# Substitutions in a minibinder against YgiN

The target is the bacterial quinol monooxygenase YgiN.

Target sequence: MITHRSRCGLVGMIVEYIRYRVPAERQAEFVPAYARAARALDAAPECEGYELSRCVEDPAAYVLRIRWTSAEGHLRGFRTGPHFPAFFREIRPYVNDIEEMRHYTPTEVTATP

Starting binder sequence: SAMRARLEKIAKRIFRRVKKAKKANPRLSFAQKRRIASKLEKKEMRKIFGGGPKSPEAKEAMAELNDFVMYLLFKYGTY

Predicted complex (target, then binder):
């Protein structure tokens, strides 16, 4: 039987990717710093989830994937809201390590395991 | 302080210049926008402190200006 409860919860959602290249001497503190910053994301109702991943092929490369409930109101809500300062304080040492920061609208090509 | 307020005003001006560059070329990466901002930051520091050896005051002011600019780029520069 091939049944699955697939709900596209991506209508209106924005996925943000922030790509970092972190110098070797700063890598040990990068993940702990993001863990602290994530508390601000945990507190933000407009954030539906996040994942920080380290590139297997290039250990200096990391990508943060954040899901936001919508583009206009909610992304602006977080960045102008009460939780952004705490988030920014923790990631500030690494802002100069950002190589790319872009926002994407999910397409219909998706699946939930 | 008066210097901090001056730097914040300069940072807003630099941010507007970077936003204009992004509008002209929407494909600019964050790193490219950062490089544009860095050039403008250096130009403003030369206006304030001159082109000679950097004093501790000039280094501190440069760091603070960079902080204001990067804050604006991160907070507002993603659209």
């Amino acid at each position: 039987m091939i049944t699955h409860r697939s709900r596209c919860g991506l209508v209106g959602m924005i996925v943000e990717y922030i790509r970092y290249r972190v110098p070797a001497e700063r890598q040990a503190e990068f993940v702990p710093a993001y863990a602290r910053a994530a508390r601000a994301l945990d507190a933000a109702p407009e954030c539906e989830g996040y994942e920080l991943s380290r590139c297997v092929e290039d250990p200096a490369a990391y990508v943060l994937r954040i899901r936001w409930t919508s583009a206009e109101g909610h992304l602006r809500g977080f960045r102008t809201g009460p939780h952004f300062p705490a988030f920014f304080r923790e990631i500030r040492p690494y802002v100069n390590d950002i190589e790319e920061m872009r926002h994407y609208t999910p397409t219909e090509v998706t699946a939930t395991p | 302080s008066a210097m901090r307020a001056r730097l914040e005003k300069i940072a807003k001006r630099i941010f507007r210049r970077v936003k204009k560059a992004k509008k002209a070329n929407p494909r600019l990466s964050f790193a490219q926008k950062r490089r544009i901002a860095s050039k403008l930051e250096k130009k403003e520091m030369r206006k304030i402190f001159g082109g000679g050896p950097k004093s501790p005051e000039a280094k501190e002011a440069m760091a603070e200006l960079n902080d204001f600019v990067m804050y604006l780029l991160f907070k507002y520069g993603t659209y």

All structures and outcomes described here are computed predictions, and none has been measured.

1. Binder D67, in helix 3, lies against target R92 and forms a salt bridge with it. What happens when D67N removes the charge? Predicted binding is about the same, so the starting design remains the parent sequence. N67 only grazes R92, which suggests that the salt bridge contributes little.

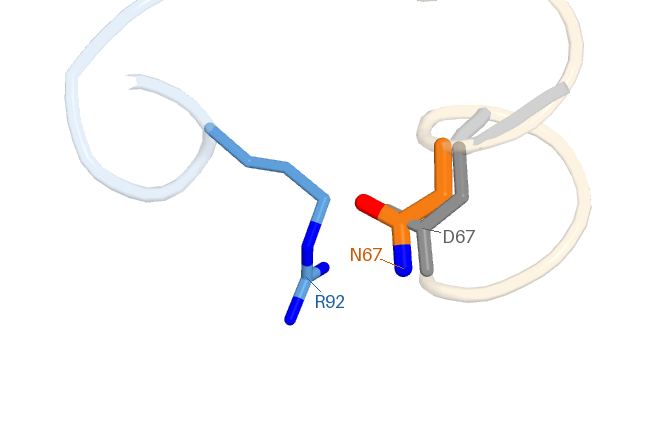
D67N beside target R92, with the old side chain in gray, the new one in orange and the target in blue. The close-ups each come from a single predicted structure, whose polar contacts are dashed; a bond that most other predictions lack is treated as absent in the text.

2. Does Y71F matter, given that binder Y71 rests against target F84 and F88? The substitution is computed to be neutral and is not kept. F71 meets the same two aromatic residues, so the tyrosine hydroxyl appears dispensable.

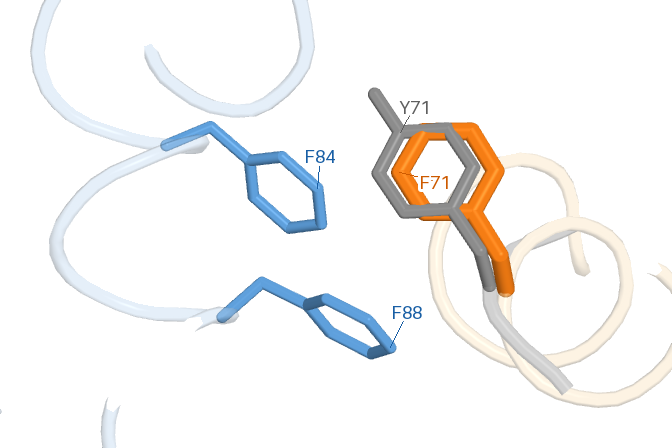
Y71F with target F84 and F88.

3. Binder F30, in helix 2, nestles against target V95, I98, E100 and M101, while binder D67 pairs with target R92. How does F30K/D67W fare? This candidate is a far poorer predicted binder and is dropped. It cannot be placed reliably on the target. Putting a charged lysine into a largely hydrophobic patch is a plausible cause, although the bulky tryptophan may share the blame.

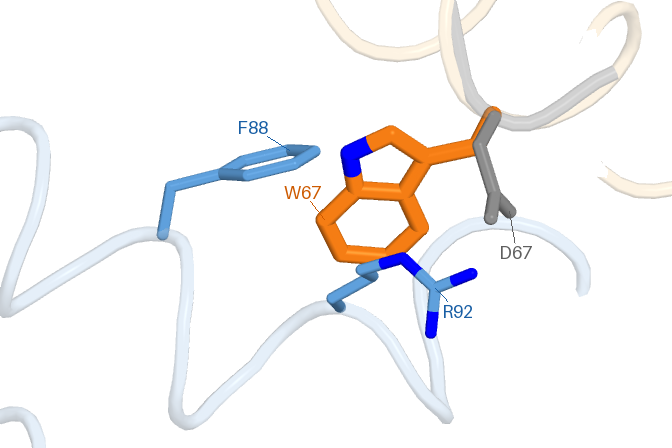
D67W, overlaid on the parent pose, with target F88 and R92.

4. What if Y71D replaces the binder ring that touches target F84 and F88 with a short acid? The computed outcome hardly changes, and the parent sequence stays. D71 still touches F88 and forms a salt bridge with target R92, while binder Y79 gains contact with target A71 and H74. These gains may offset the missing ring and lost contacts with target I18 and N96.

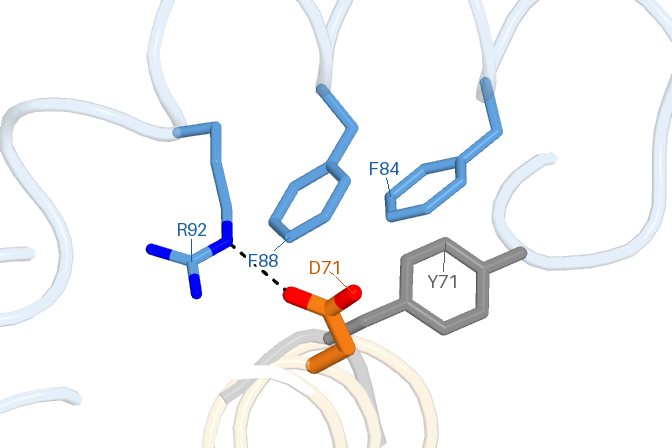
Y71D with target F84, F88 and R92.

5. How does a flexible hydrophobic chain, introduced by F30M, compare with the binder's ring against target V95, I98, E100 and M101? The substitution is computed to be unfavorable and is set aside. The binder shifts, and M30 touches target I98, E99 and E100 but misses V95 and M101. The backbone hydrogen bond from binder R27 to target R102 also disappears. Hydrophobicity alone seems insufficient here.

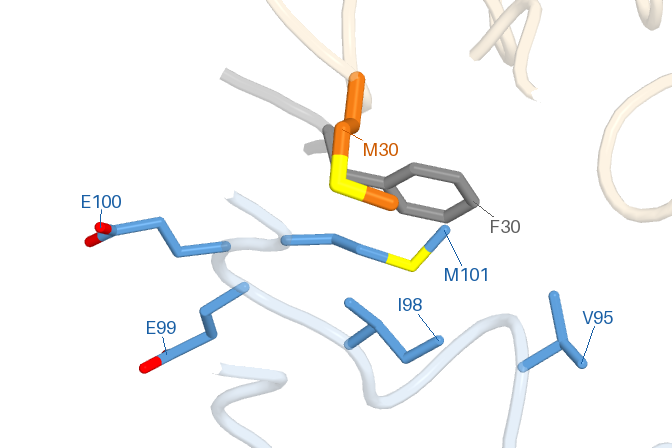
F30M with target V95, I98, E99, E100 and M101.

6. What does the branched side chain of F30I do in that same patch? It too gives a poorer predicted binder, so F30 stays. Like methionine, I30 reaches target I98, E99 and E100 without V95 or M101. Binder R34 gains hydrogen bonds, but binder R27, F74 and T78 lose contact with target R102, I18 and M101, respectively. The broad phenyl ring probably helps seat the rest of the interface.

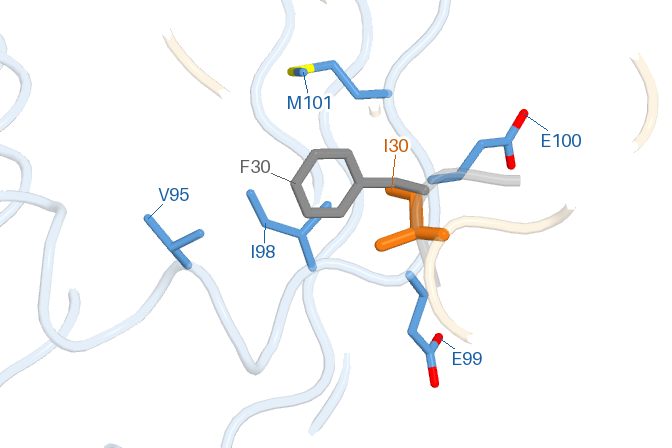
F30I with target V95, I98, E99, E100 and M101.

7. Binder N66, in helix 3, only brushes target N96. Does shortening it with N66S make a difference? Predicted binding is essentially level, and the candidate is not adopted. S66 remains marginal to the interface. Elsewhere, the binder's tail gains contacts while its R27 and F74 lose some, perhaps an even trade.

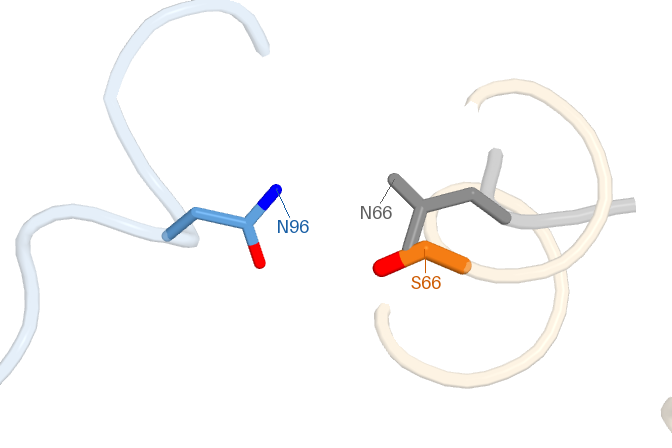
N66S with target N96.

8. Binder L28, in a loop, hydrogen-bonds through its backbone to target R102. Binder F74, in helix 3, sits among target I18, F84, F87, F88, I91, V95, I98 and M101. What follows from L28Y/F74D? The pair is computed to be unfavorable and is discarded. No dependable bound arrangement emerges. Burying aspartate in such a nonpolar pocket is likely costly, but this candidate cannot separate the two substitutions.

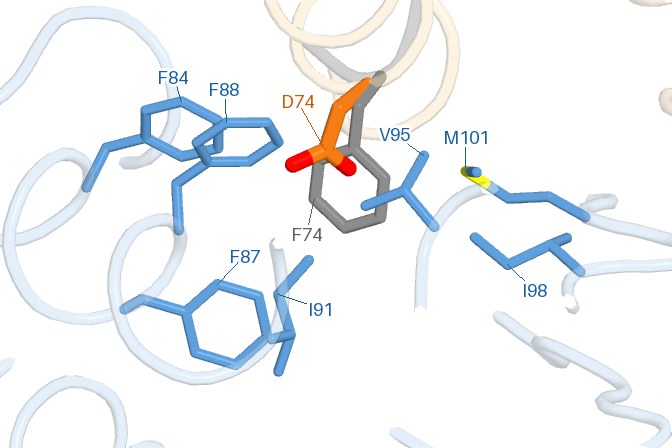
F74D, overlaid on the parent pose, with target F84, F87, F88, I91, V95, I98 and M101.

9. What is the effect of F30H/K75H, which changes both the binder ring beside target V95, I98, E100 and M101 and the helix 3 lysine lying against target R79 and F84? The result is a poorer predicted binder, and neither substitution is kept. In a shifted pose, H30 retains only E100 and M101, while H75 touches target T80 and hydrogen-bonds to the R79 backbone. A smaller, more polar ring at position 30 may cover the patch less well, though H75 could also contribute.

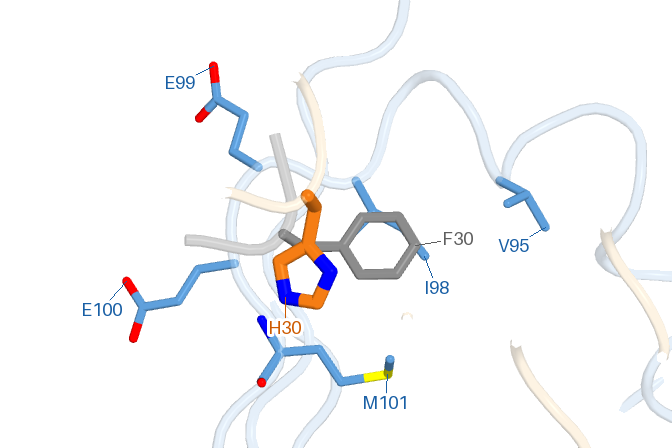
F30H with target V95, I98, E99, E100 and M101.

10. Binder K22, in helix 1, has no lasting contact with the target. What comes of K22Y? It is computed to be favorable, and this candidate becomes the parent sequence. Y22 makes no lasting contact either. Elsewhere, the backbones of binder P26 and F30 gain hydrogen bonds to target R102 and E99, respectively, and binder Y79 reaches target A71, while binder D67 loses its packing against target R92. The benefit is presumably indirect, perhaps through the positioning of the loop after helix 1.

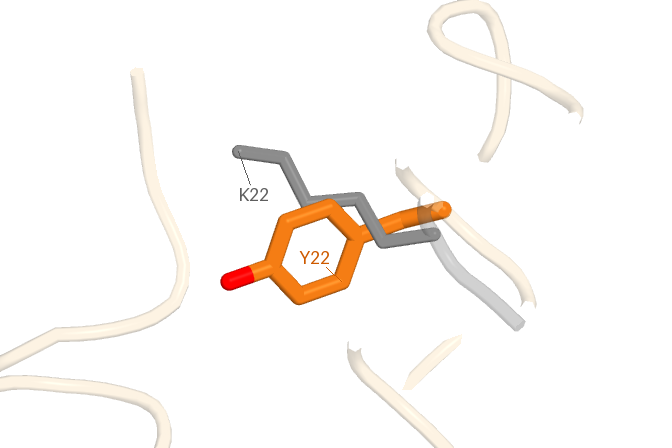
K22Y, with no target residue near enough to draw.

11. Binder E41, in helix 2, also lacks a steady partner on the target. What comes of E41M? The substitution is computed to be neutral and is left behind. M41 finds no partner either, and a hydrogen bond between binder N66 and target N96 is lost at no evident cost.

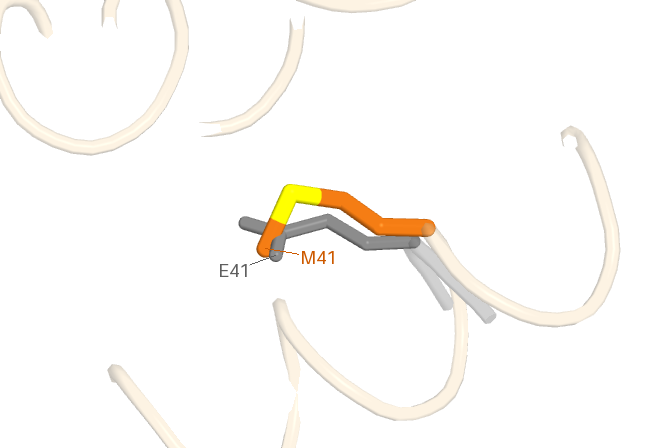
E41M, with no target residue near enough to draw.

12. In the parent sequence, binder K75 lies against target R79 and F84 and hydrogen-bonds to R79 through both backbone and side chain. Binder T78, in the terminal loop, also hydrogen-bonds to R79 and touches target H103. How does the nonpolar pair K75I/T78V perform? It is computed to be strongly unfavorable and is rejected. I75 keeps its backbone bond and F84, and V78 touches target M101 and H103, but both side-chain bonds to R79 vanish, as does the backbone bond between binder F30 and target E99. Polar partners for R79 probably matter, though neither substitution is tested alone.

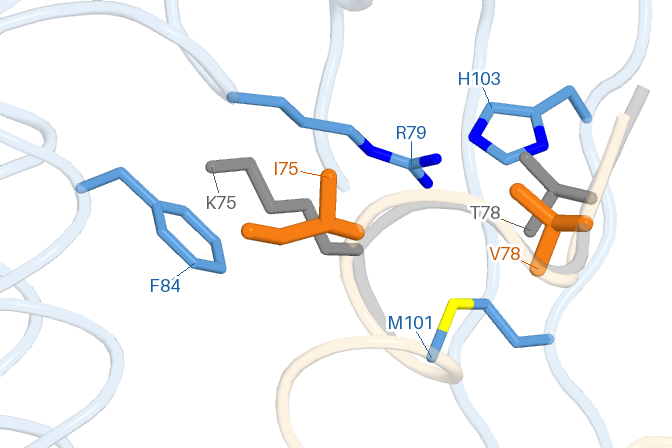
K75I/T78V with target R79, F84, M101 and H103.

13. Binder L28 uses its backbone to hydrogen-bond to target R102, so does changing the side chain with L28N matter? The candidate is a poorer predicted binder, and leucine stays. N28 scarcely reaches R102. Leucine may hold the loop in a shape that presents its backbone to the target.

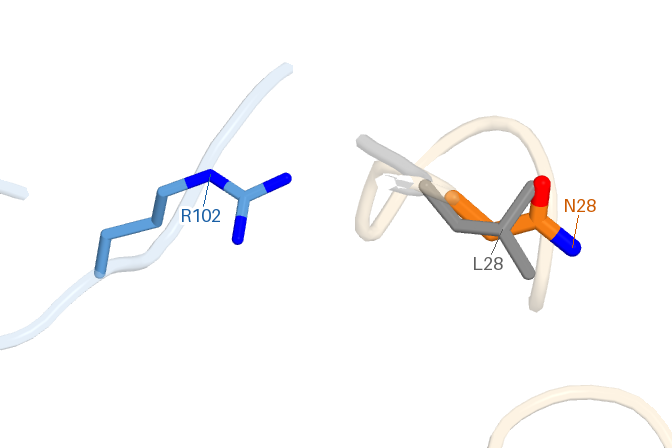
L28N with target R102.

14. Binder M70, in helix 3, leans on target V95 and N96. What happens when M70G removes its side chain? This yields a better predicted binder, which becomes the parent sequence. G70 only skims V95, and binder R34 loses its packing against N96 and its hydrogen bonds to the backbone of target N96 and I98. These losses do not explain the gain, and glycine usually destabilizes helices. Relief of crowding is one possibility.

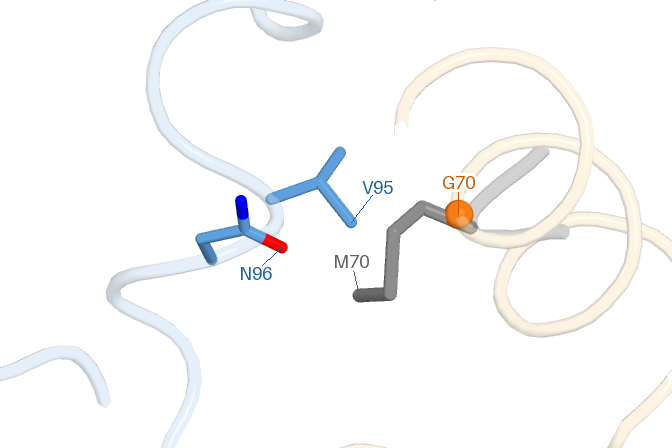
M70G with target V95 and N96.

15. The binder's last residue, Y79, now touches target A71, L75 and H103 and hydrogen-bonds to target H74. What does removing its hydroxyl with Y79F do? Computed binding is about unchanged, and tyrosine is retained. F79 keeps the packing without the hydrogen bond, so that bond seems to add little.

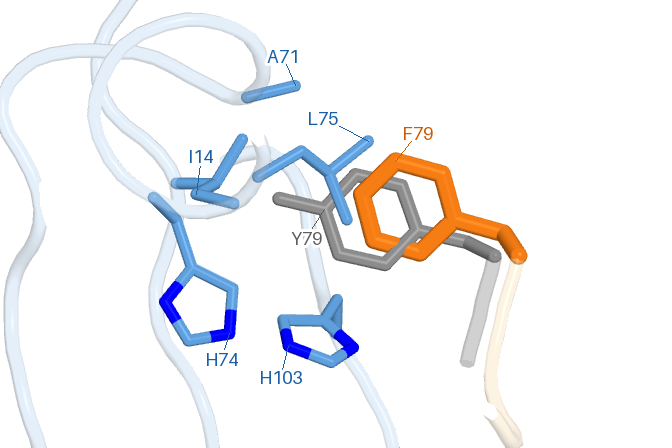
Y79F with target I14, A71, H74, L75 and H103.

16. Binder F30 covers target V95, I98, E100 and M101, and binder Y79 meets target A71, H74, L75 and H103. What if F30K/Y79D puts a charge at each site? Predicted binding is far poorer, and the parent sequence stands. The candidate has no trustworthy placement on the target. Both candidates containing F30K fare very badly, which casts suspicion on the lysine without isolating it.

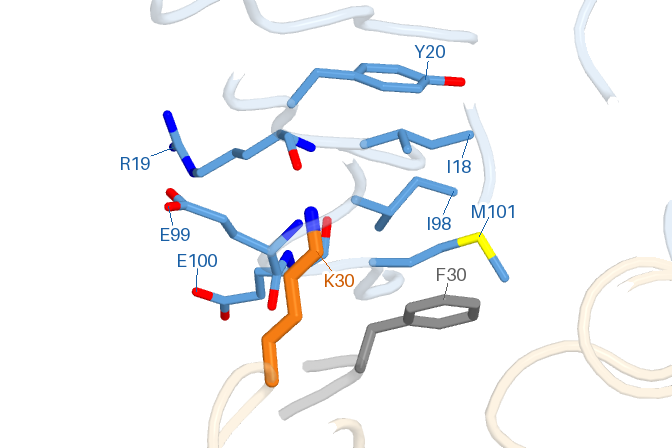
F30K, overlaid on the parent pose, with target I18, R19, Y20, I98, E99, E100 and M101.

17. How much changes when Y79V takes away the binder ring beside target A71, H74, L75 and H103? Very little: the substitution is computed to be neutral and is not carried forward. V79 still touches L75 and H103, suggesting that a modest nonpolar side chain is enough here.

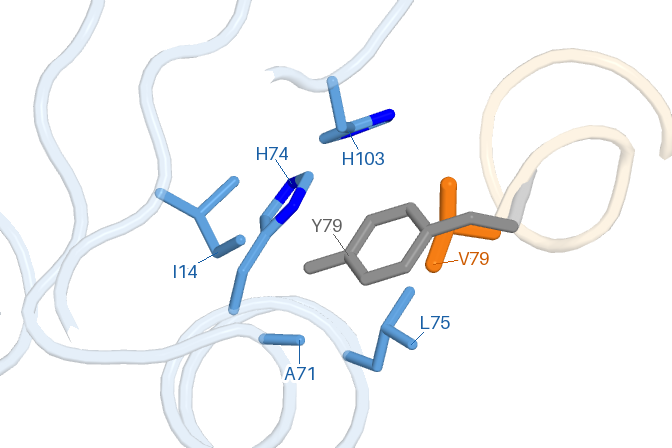
Y79V with target I14, A71, H74, L75 and H103.

18. Binder K19, in helix 1, has no persistent target contact, and binder R34, in helix 2, now only grazes target N96. Where does K19Y/R34M lead? The pair is computed to be favorable, and both substitutions enter the parent sequence. Y19 has no persistent contact and M34 still only grazes N96, so the contacts offer no explanation, and neither substitution can take the credit alone.

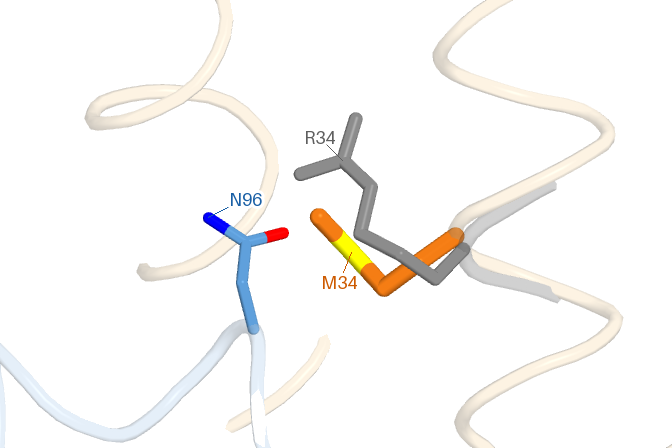
R34M with target N96.

19. Binder A31, in helix 2, touches target E99, and their backbones share a hydrogen bond. What does the much larger side chain of A31Y bring? The candidate is neither a better nor a poorer predicted binder, so alanine remains. Y31 makes the same contacts, consistent with an interaction that depends mainly on the backbone.

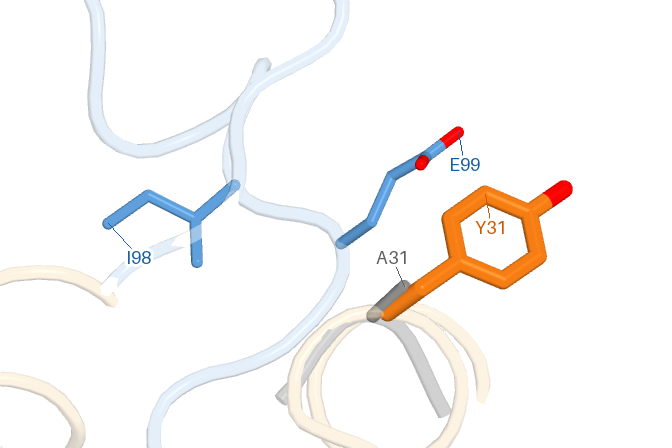
A31Y with target I98 and E99.

The best design carries K19Y/K22Y/R34M/M70G. It is a far better predicted binder than the start, and its interface is modelled with confidence.

Final binder sequence: SAMRARLEKIAKRIFRRVYKAYKANPRLSFAQKMRIASKLEKKEMRKIFGGGPKSPEAKEAMAELNDFVGYLLFKYGTY

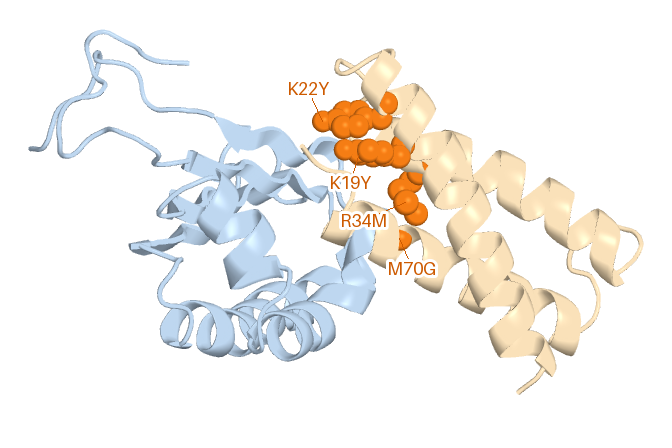
The final complex, with the target in pale blue, the binder in pale orange and side chains that differ from the start as orange spheres.

The predictions favor a binder built around two phenylalanines. Binder F30 covers target V95, I98, E100 and M101, and neither methionine nor isoleucine replaces it. Binder F74 fills the hydrophobic pocket that includes target F84, F87, F88 and I91. Charges at either position are best avoided, although they appear only in paired substitutions.

Around this core, the predictions favor backbone hydrogen bonds from binder residues 26 to 28 to target R102, with leucine preferred over asparagine at 28, and from binder position 31 to target E99. They also favor keeping polar side chains at binder positions 75 and 78, beside target R79, over making both nonpolar.

Binder positions 66, 67 and 71 tolerate the single substitutions tried, and position 79 accepts phenylalanine or valine. Predicted binding improves with glycine at binder position 70, tyrosine at 22, and the pairing of Y19 with M34, even though these residues make little or no contact with the target.